Engineer: The target is CopZ, a copper resistance protein from Eubacteriales, with this sequence: MFKITVDVDGMQCGMCENHVNEAVRGAFPVKKVSSSHSKKQTVIITEQDIDEQELKAVIDGTGYESGAVKKEPYEKKGLFGFMK

The starting binder is a nanobody: EVQLVESGGGLVQPGRSLTLSCAASGFTLDDFDDGWYRQAPGKQRELVAAVDDGIIYYADSVKGRFTISRDNAKNSIYLQMNSLRPEDTALYYCAREDERIFEPPKIYWGQGTQVTVSS

How does it sit on the target?

Analyst: The structures are computed rather than measured, as is every verdict on whether a substitution strengthens, weakens or maintains binding. Numbering runs sequentially along each chain, without an antibody scheme.

In the binder's CDR3, Phe102 lies against target Ser34, Ser35, Ser36, Lys39, Gln41 and Val43, mostly strand residues, while Ile101 touches target Lys32, Ser34 and Val43. Binder aspartates form salt bridges with target lysines: Asp31 and Asp53 with Lys31, Asp98 with Lys32, and Asp33 and Asp52 with Lys76. Along a hydrophobic target loop, Leu79 meets binder Asp33 and Ala50, Phe80 meets binder Ile55 and Tyr57, and Phe82 meets binder Glu97.

Engineer: With that as the running best, what does Phe102Met do in CDR3?

Analyst: It is predicted to impair binding. Phenylalanine covers the target patch around Ser34 and Val43, but the mutant cannot be placed reliably, so its contacts are unknown. A flexible chain may be a poor substitute for a flat ring there.

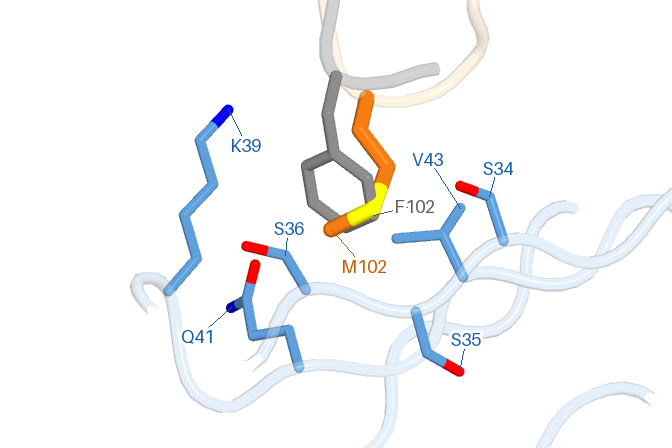
Phe102Met, with the old side chain gray, the new one orange and target residues blue, including Ser34, Gln41 and Val43. Each close-up shows one of several predicted models, with close polar atoms joined by dashes; only those that persist from model to model count as bonds in the text.

Engineer: And Asp52Glu, in CDR2?

Analyst: That is predicted to be harmless, with no clear gain. The longer acid keeps the salt bridge to target Lys76 and also reaches Phe82 and Met83. Binder Asp30 and Asp31 gain polar contacts too, yet these additions do not translate into an advantage. The start remains the running best.

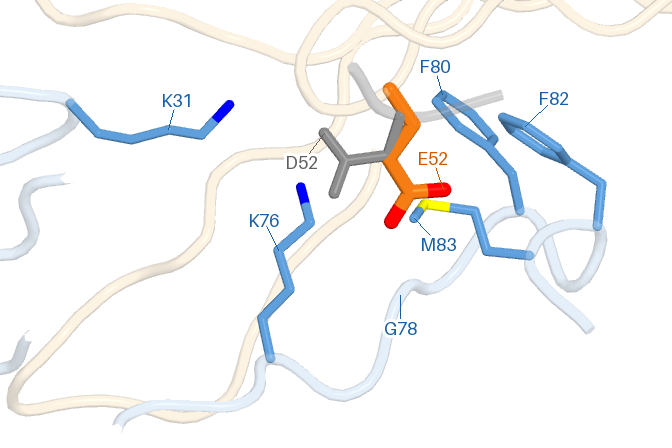
Asp52Glu with target Lys76, Phe82 and Met83.

Engineer: What about a polar side chain in CDR3, Phe102Gln?

Analyst: This mutant is less likely to bind, by the model. Glutamine could in principle hydrogen-bond to the target serines that the ring covers, but no dependable pose emerges. Polarity apparently does not replace the ring's broad surface.

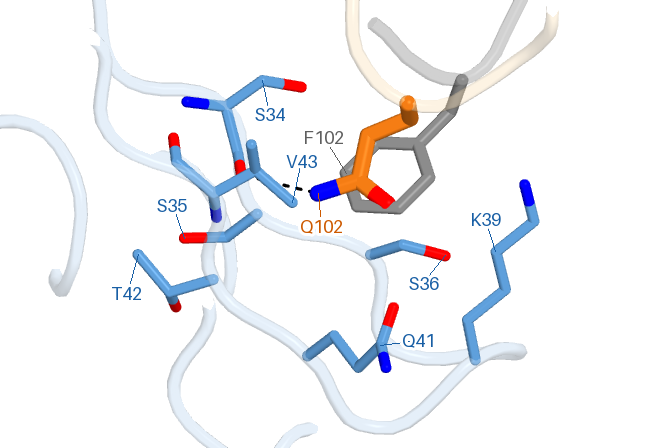
Phe102Gln with target Ser34, Ser35, Ser36 and Val43.

Engineer: Suppose CDR3 takes Glu97Ser and Phe102His together.

Analyst: The pair is predicted to destabilize the complex. The original residues touch target Phe82 and the strand patch respectively, while the placement of their replacements is uncertain. Histidine's smaller, more polar ring may fit poorly, though its effect cannot be separated from serine's.

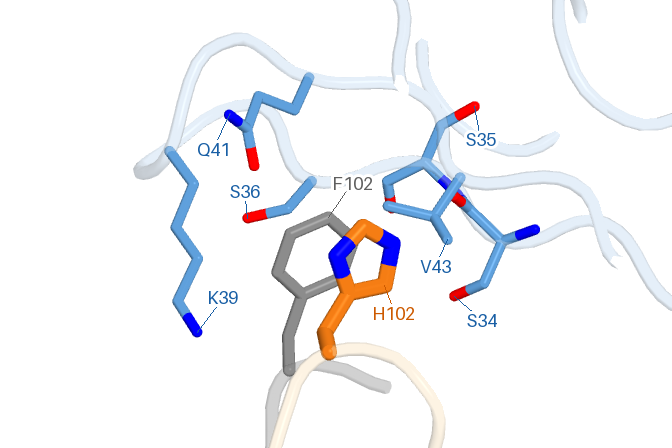
Phe102His with target Ser34, Lys39, Gln41 and Val43.

Engineer: How does Asp31Leu in CDR1 fare alongside Phe102Met?

Analyst: The combination is predicted to be harmful. Leucine cannot make aspartate's salt bridge to target Lys31, and there is no trustworthy pose to show new contacts. Phe102Met is already unfavorable alone, so leucine's share is unclear. The start is still the running best.

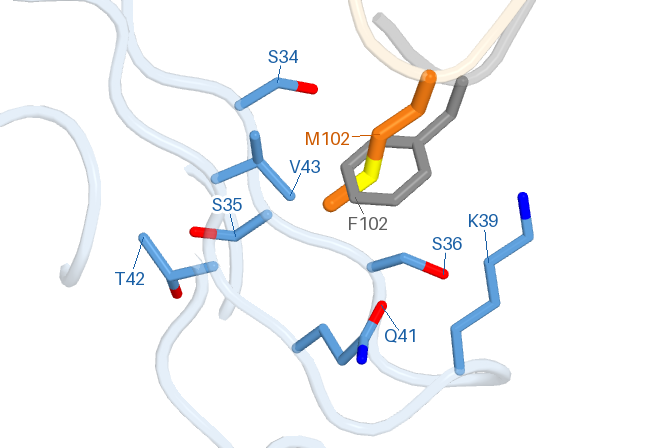
Phe102Met with target Ser34, Ser36, Thr42 and Val43.

Engineer: What follows from Asp33Asn in CDR1 with Ile55Arg in CDR2?

Analyst: They are predicted to improve binding greatly. At binder position 33, the salt bridge to target Lys76 becomes a hydrogen bond, and the bond to Leu79's backbone goes, but packing extends from Leu79 to Phe80. Arg55 gives up isoleucine's contact with target Phe80, lies against Leu79 and Met83, and hydrogen-bonds to the backbone of Lys77, despite the like charge of Lys76 nearby.

The pair may fit this target loop better, although this mutant cannot apportion the credit. Both substitutions enter the running best.

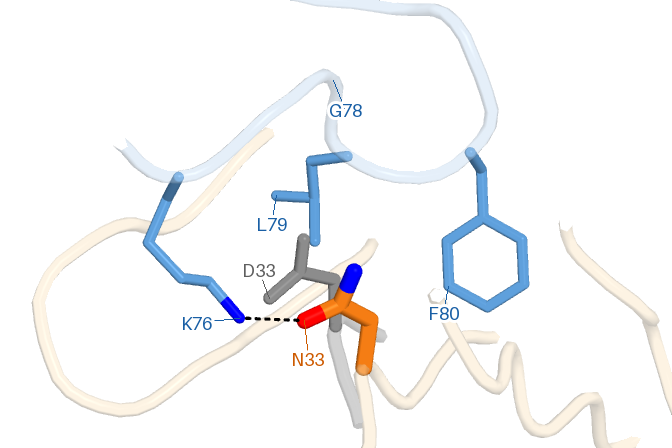
Asp33Asn with target Lys76, Gly78, Leu79 and Phe80.

Engineer: On that background, what does Glu97Ala do in CDR3?

Analyst: It is predicted to impair binding. In the running best, Glu97 rests against target Phe80 and hydrogen-bonds to its backbone. Alanine touches target Leu79 and Phe82 instead, the binder shifts, and CDR1 loses contacts with target Arg25. The glutamate's hydrogen bond plausibly helps hold the binder in position, so Glu97 stays.

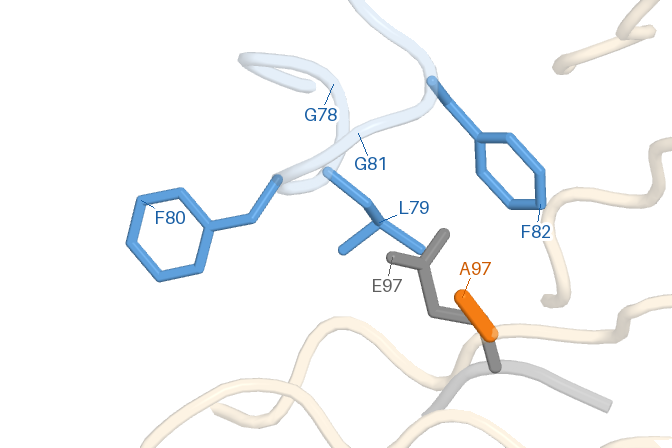
Glu97Ala with target Leu79, Phe80 and Phe82.

Engineer: And Asp30Leu in CDR1 with Tyr57Ile in CDR2?

Analyst: That mutant is far less likely to bind, by the model. Asp30 has a salt bridge to Arg25 on a target helix and touches target Lys32, whereas leucine only grazes Arg25. Binder position 57 moves from target Phe82 to Met83, and framework Tyr37 loses target Phe80. Lost charge pairing and lost aromatic packing could both contribute.

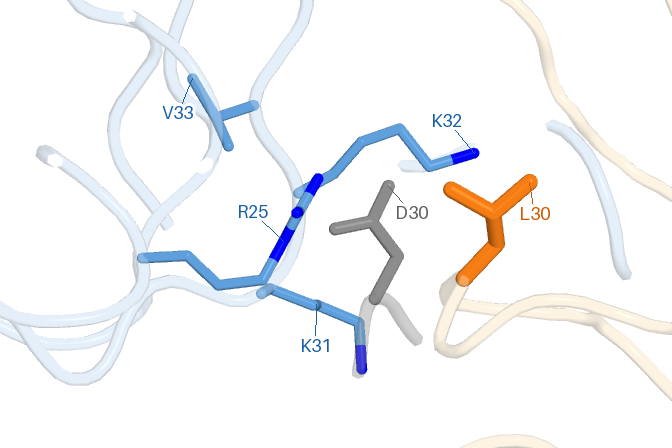
Asp30Leu with target Arg25, Lys31 and Lys32.

Engineer: What about the neighboring substitution, Leu29Asp?

Analyst: It is predicted to stabilize the complex. Leucine has no lasting contact with the target, while aspartate forms a salt bridge with Arg25 and lies against Lys32. Binder Asp30 gives up those same contacts and hydrogen-bonds backbone to backbone with target Lys31, a role previously held by binder Asp31. An extra acid seems to let CDR1 engage this basic surface more fully. Asp29 joins the running best.

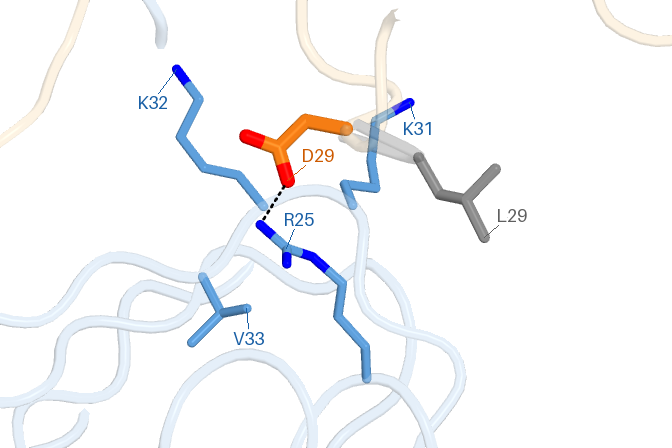
Leu29Asp with target Arg25, Lys31 and Lys32.

Engineer: How do Asp52Phe in CDR2 and Glu99Trp in CDR3 compare with that?

Analyst: Together they are predicted to be very harmful. Position 52 touches target Leu79 either way. Glu99 lies along target Lys76 and Lys77, hydrogen-bonds to the backbones of Lys77 and Gly78, and uses its own backbone to bond with Lys32. Tryptophan retains only the packing against Lys77. Losing that network is a plausible cause, as is removing acids from a lysine-rich interface.

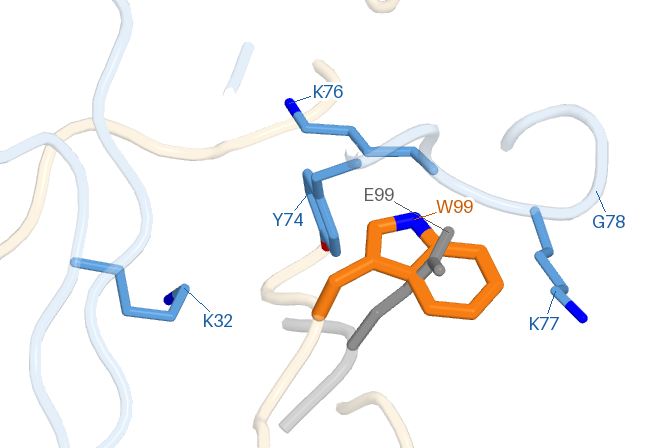
Glu99Trp with target Lys32, Lys76, Lys77 and Gly78.

Engineer: What happens with Asn33Asp in CDR1 plus Val51Ile in CDR2?

Analyst: The pair is predicted to impair binding. Aspartate makes a salt bridge with target Lys76 but lacks asparagine's hydrogen bond to the Gly78 backbone and its contact with Phe80. Both valine and isoleucine merely brush target Leu79, so position 33 is the likelier cause, though it is not isolated here.

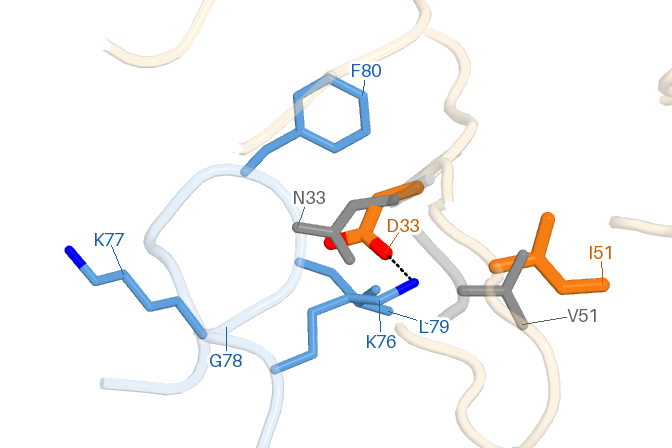
Asn33Asp and Val51Ile with target Lys76, Gly78, Leu79 and Phe80.

Engineer: And Ala95Trp with Glu97Val, both in CDR3?

Analyst: They are predicted to destabilize the complex severely. Both original residues touch target Phe80, and both replacements meet Phe82 instead. The glutamate's bond to the Phe80 backbone disappears, and binder Asn33 loses its hold on target Gly78 and Leu79. Tryptophan may crowd the loop while valine removes a polar anchor. Neither is kept.

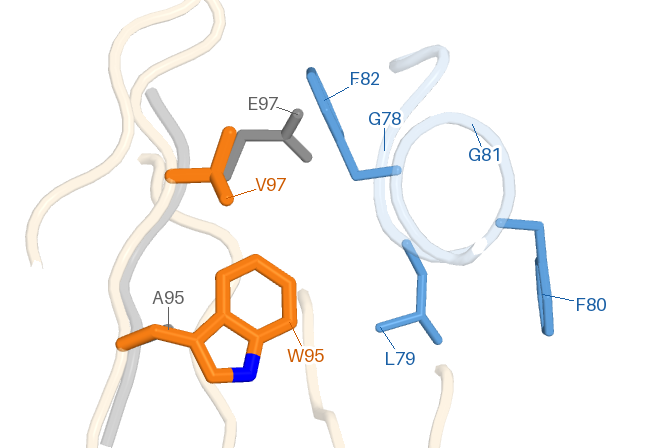
Ala95Trp and Glu97Val with target Leu79, Phe80 and Phe82.

Engineer: What if Asn33Asp is paired with Phe102Pro?

Analyst: By the model, this mutant is much less likely to bind. The original residues engage the target's loop and strands respectively, and with both replaced there is no reliable pose to inspect. Proline removes the aromatic surface and constrains the backbone, which may compound any cost at position 33.

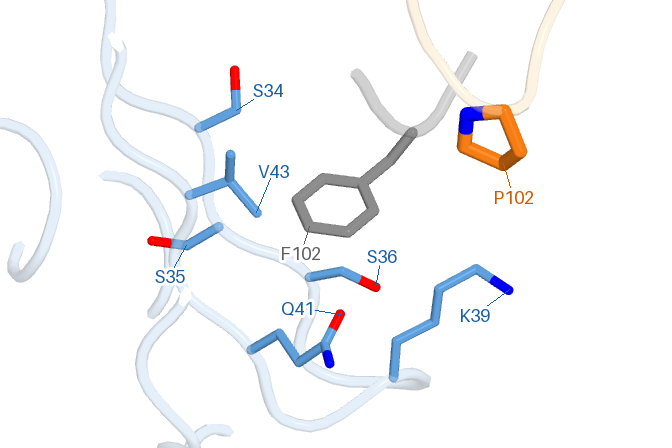
Phe102Pro, with the mutant laid onto the earlier design's pose, beside target Ser34, Gln41 and Val43.

Engineer: What does Asn33Asp do alone?

Analyst: It is predicted to be harmful. Aspartate still touches target Leu79 and Phe80 and forms a salt bridge with Lys76, but its hydrogen bond goes to the backbone of Leu79 rather than Gly78. Binder Glu99 also loses its packing against Lys76. An amide can both donate and accept hydrogen bonds, which may suit this loop better than another charge. The running best keeps Asn33.

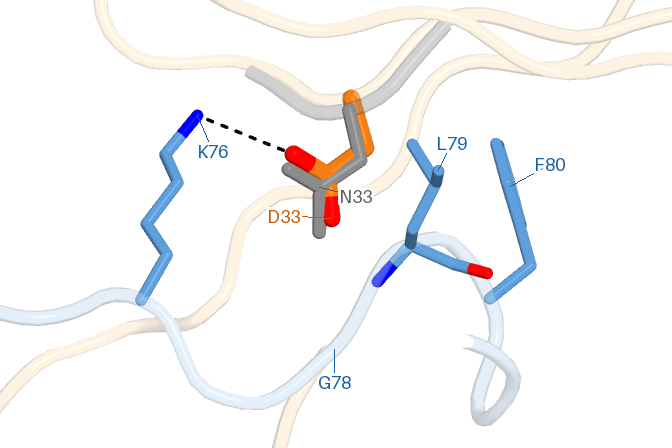
Asn33Asp with target Lys76, Gly78, Leu79 and Phe80.

Engineer: How about Ile101Leu with Phe102Gln in CDR3?

Analyst: That is predicted to impair binding sharply. Ile101 sits against target Lys32, Ser34, Val43 and Ile45, adjoining the patch under binder Phe102, and the mutant has no well-defined placement. Altering both probably disrupts packing across the strands. Glutamine alone is unfavorable on the starting background, but leucine's own effect is unresolved.

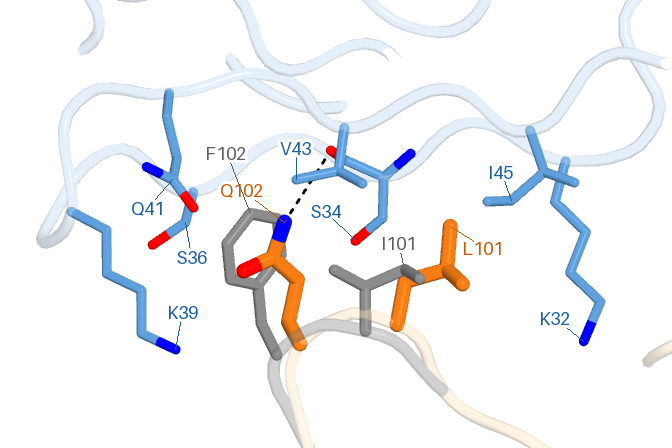
Ile101Leu and Phe102Gln with target Lys32, Ser34, Val43 and Ile45.

Engineer: And Asn33His in CDR1 with Glu99Tyr in CDR3?

Analyst: These are predicted to destabilize the complex greatly. Histidine touches target Lys76 and Leu79, but without asparagine's hydrogen bonds or its Phe80 contact. Tyrosine preserves the bonds to target Lys32 and Gly78, yet loses the packing against Lys76 and the bond to Lys77's backbone. The rings may be too bulky for this polar network. The running best is unchanged.

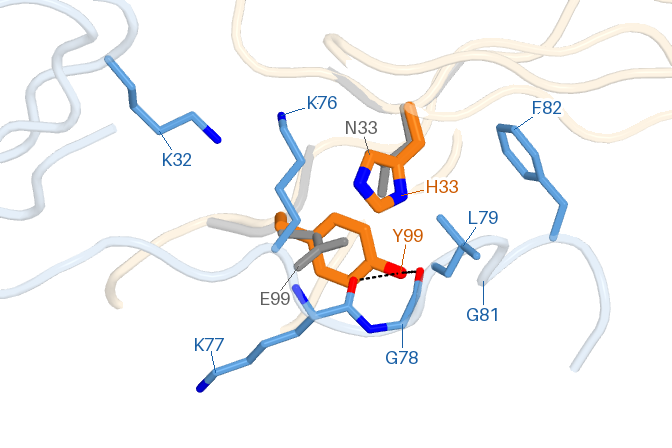
Asn33His and Glu99Tyr with target Lys76, Lys77, Gly78 and Leu79.

Engineer: What comes of Asp31Glu in CDR1 with Gly54Arg in CDR2?

Analyst: The pair is predicted to be helpful. Glutamate keeps aspartate's salt bridges to target Lys32 and Lys76, adds packing against Tyr74 and Lys76, hydrogen-bonds to Tyr74, and bonds through its backbone to Lys32. Binder Asp30 and Asp52 gain salt bridges to target Lys31 and Lys76 respectively.

Position 54 has no persistent target contact before or after. Glutamate's longer reach is thus the more visible explanation, but arginine could act indirectly. Both pass into the running best.

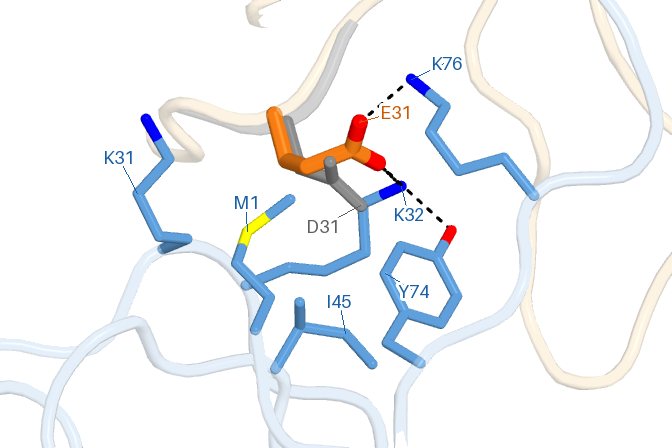
Asp31Glu with target Lys31, Lys32, Tyr74 and Lys76.

Engineer: With those in place, how does Asn33Asp fare?

Analyst: The mutant is less likely to bind, by the model. Packing against target Leu79 and Phe80 survives and a salt bridge to Lys76 forms, but the Gly78 backbone bond is lost again. Binder Arg55 gains a bond to the backbone of target Lys77 as Glu99 loses one, and binder Ile101 parts from target Ile45. The neutral amide again appears the better fit, and it stays.

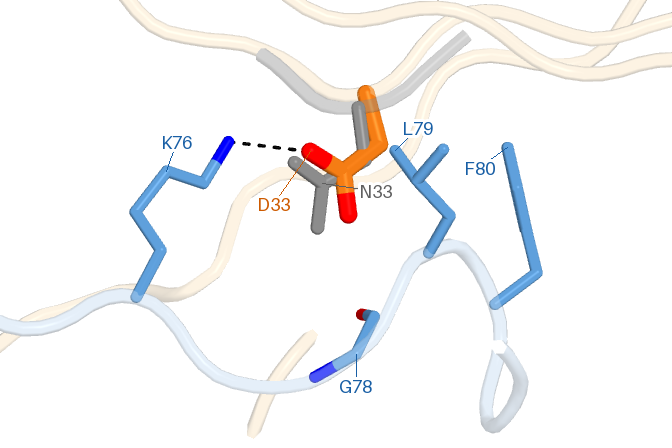
Asn33Asp beside target Lys76, Gly78, Leu79 and Phe80.

Engineer: Which design ranks best overall?

Analyst: The one carrying Leu29Asp, Asp31Glu, Asp33Asn, Gly54Arg and Ile55Arg. By the model, it is far more likely to bind than the start, and its interface is predicted with confidence. Its sequence is: EVQLVESGGGLVQPGRSLTLSCAASGFTDDEFNDGWYRQAPGKQRELVAAVDDRRIYYADSVKGRFTISRDNAKNSIYLQMNSLRPEDTALYYCAREDERIFEPPKIYWGQGTQVTVSS

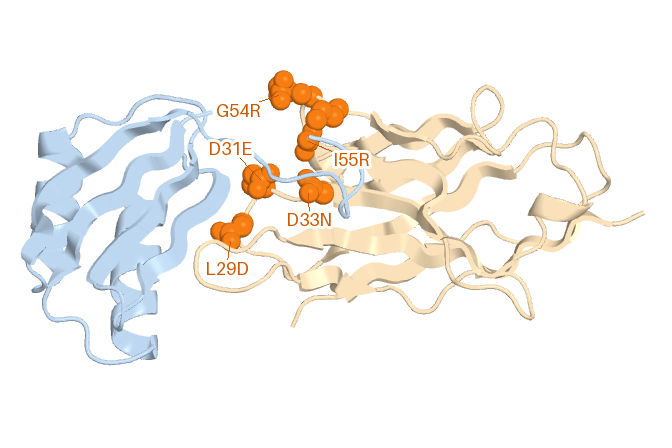
The whole final complex, with the target pale blue, the binder pale orange and the side chains that differ from the start as orange spheres.

Engineer: What does this target want from a binder?

Analyst: The predictions favor an acidic CDR1, with Asp29, Asp30 and Glu31 facing target Arg25, Lys31, Lys32 and Lys76. At binder position 33, however, they prefer neutral asparagine, even though aspartate offers a salt bridge.

Across the target's strands, they favor the hydrophobic ring of binder Phe102, with Ile101 beside it. Along the target loop from Lys76 to Phe80, they favor side chains that hydrogen-bond to the backbone, as binder Asn33, Glu97 and Glu99 do, with small Ala95 against target Phe80 and Arg55 against target Leu79.

They argue against replacing Phe102, trimming Glu97 to alanine or putting aspartate at 33. Exchanging Asp30 for leucine, or placing bulky rings at binder positions 33, 52, 95 and 99, also looks unfavorable, though that evidence, like the support for Glu31, Arg54, Arg55 and Ile101, comes only from paired substitutions.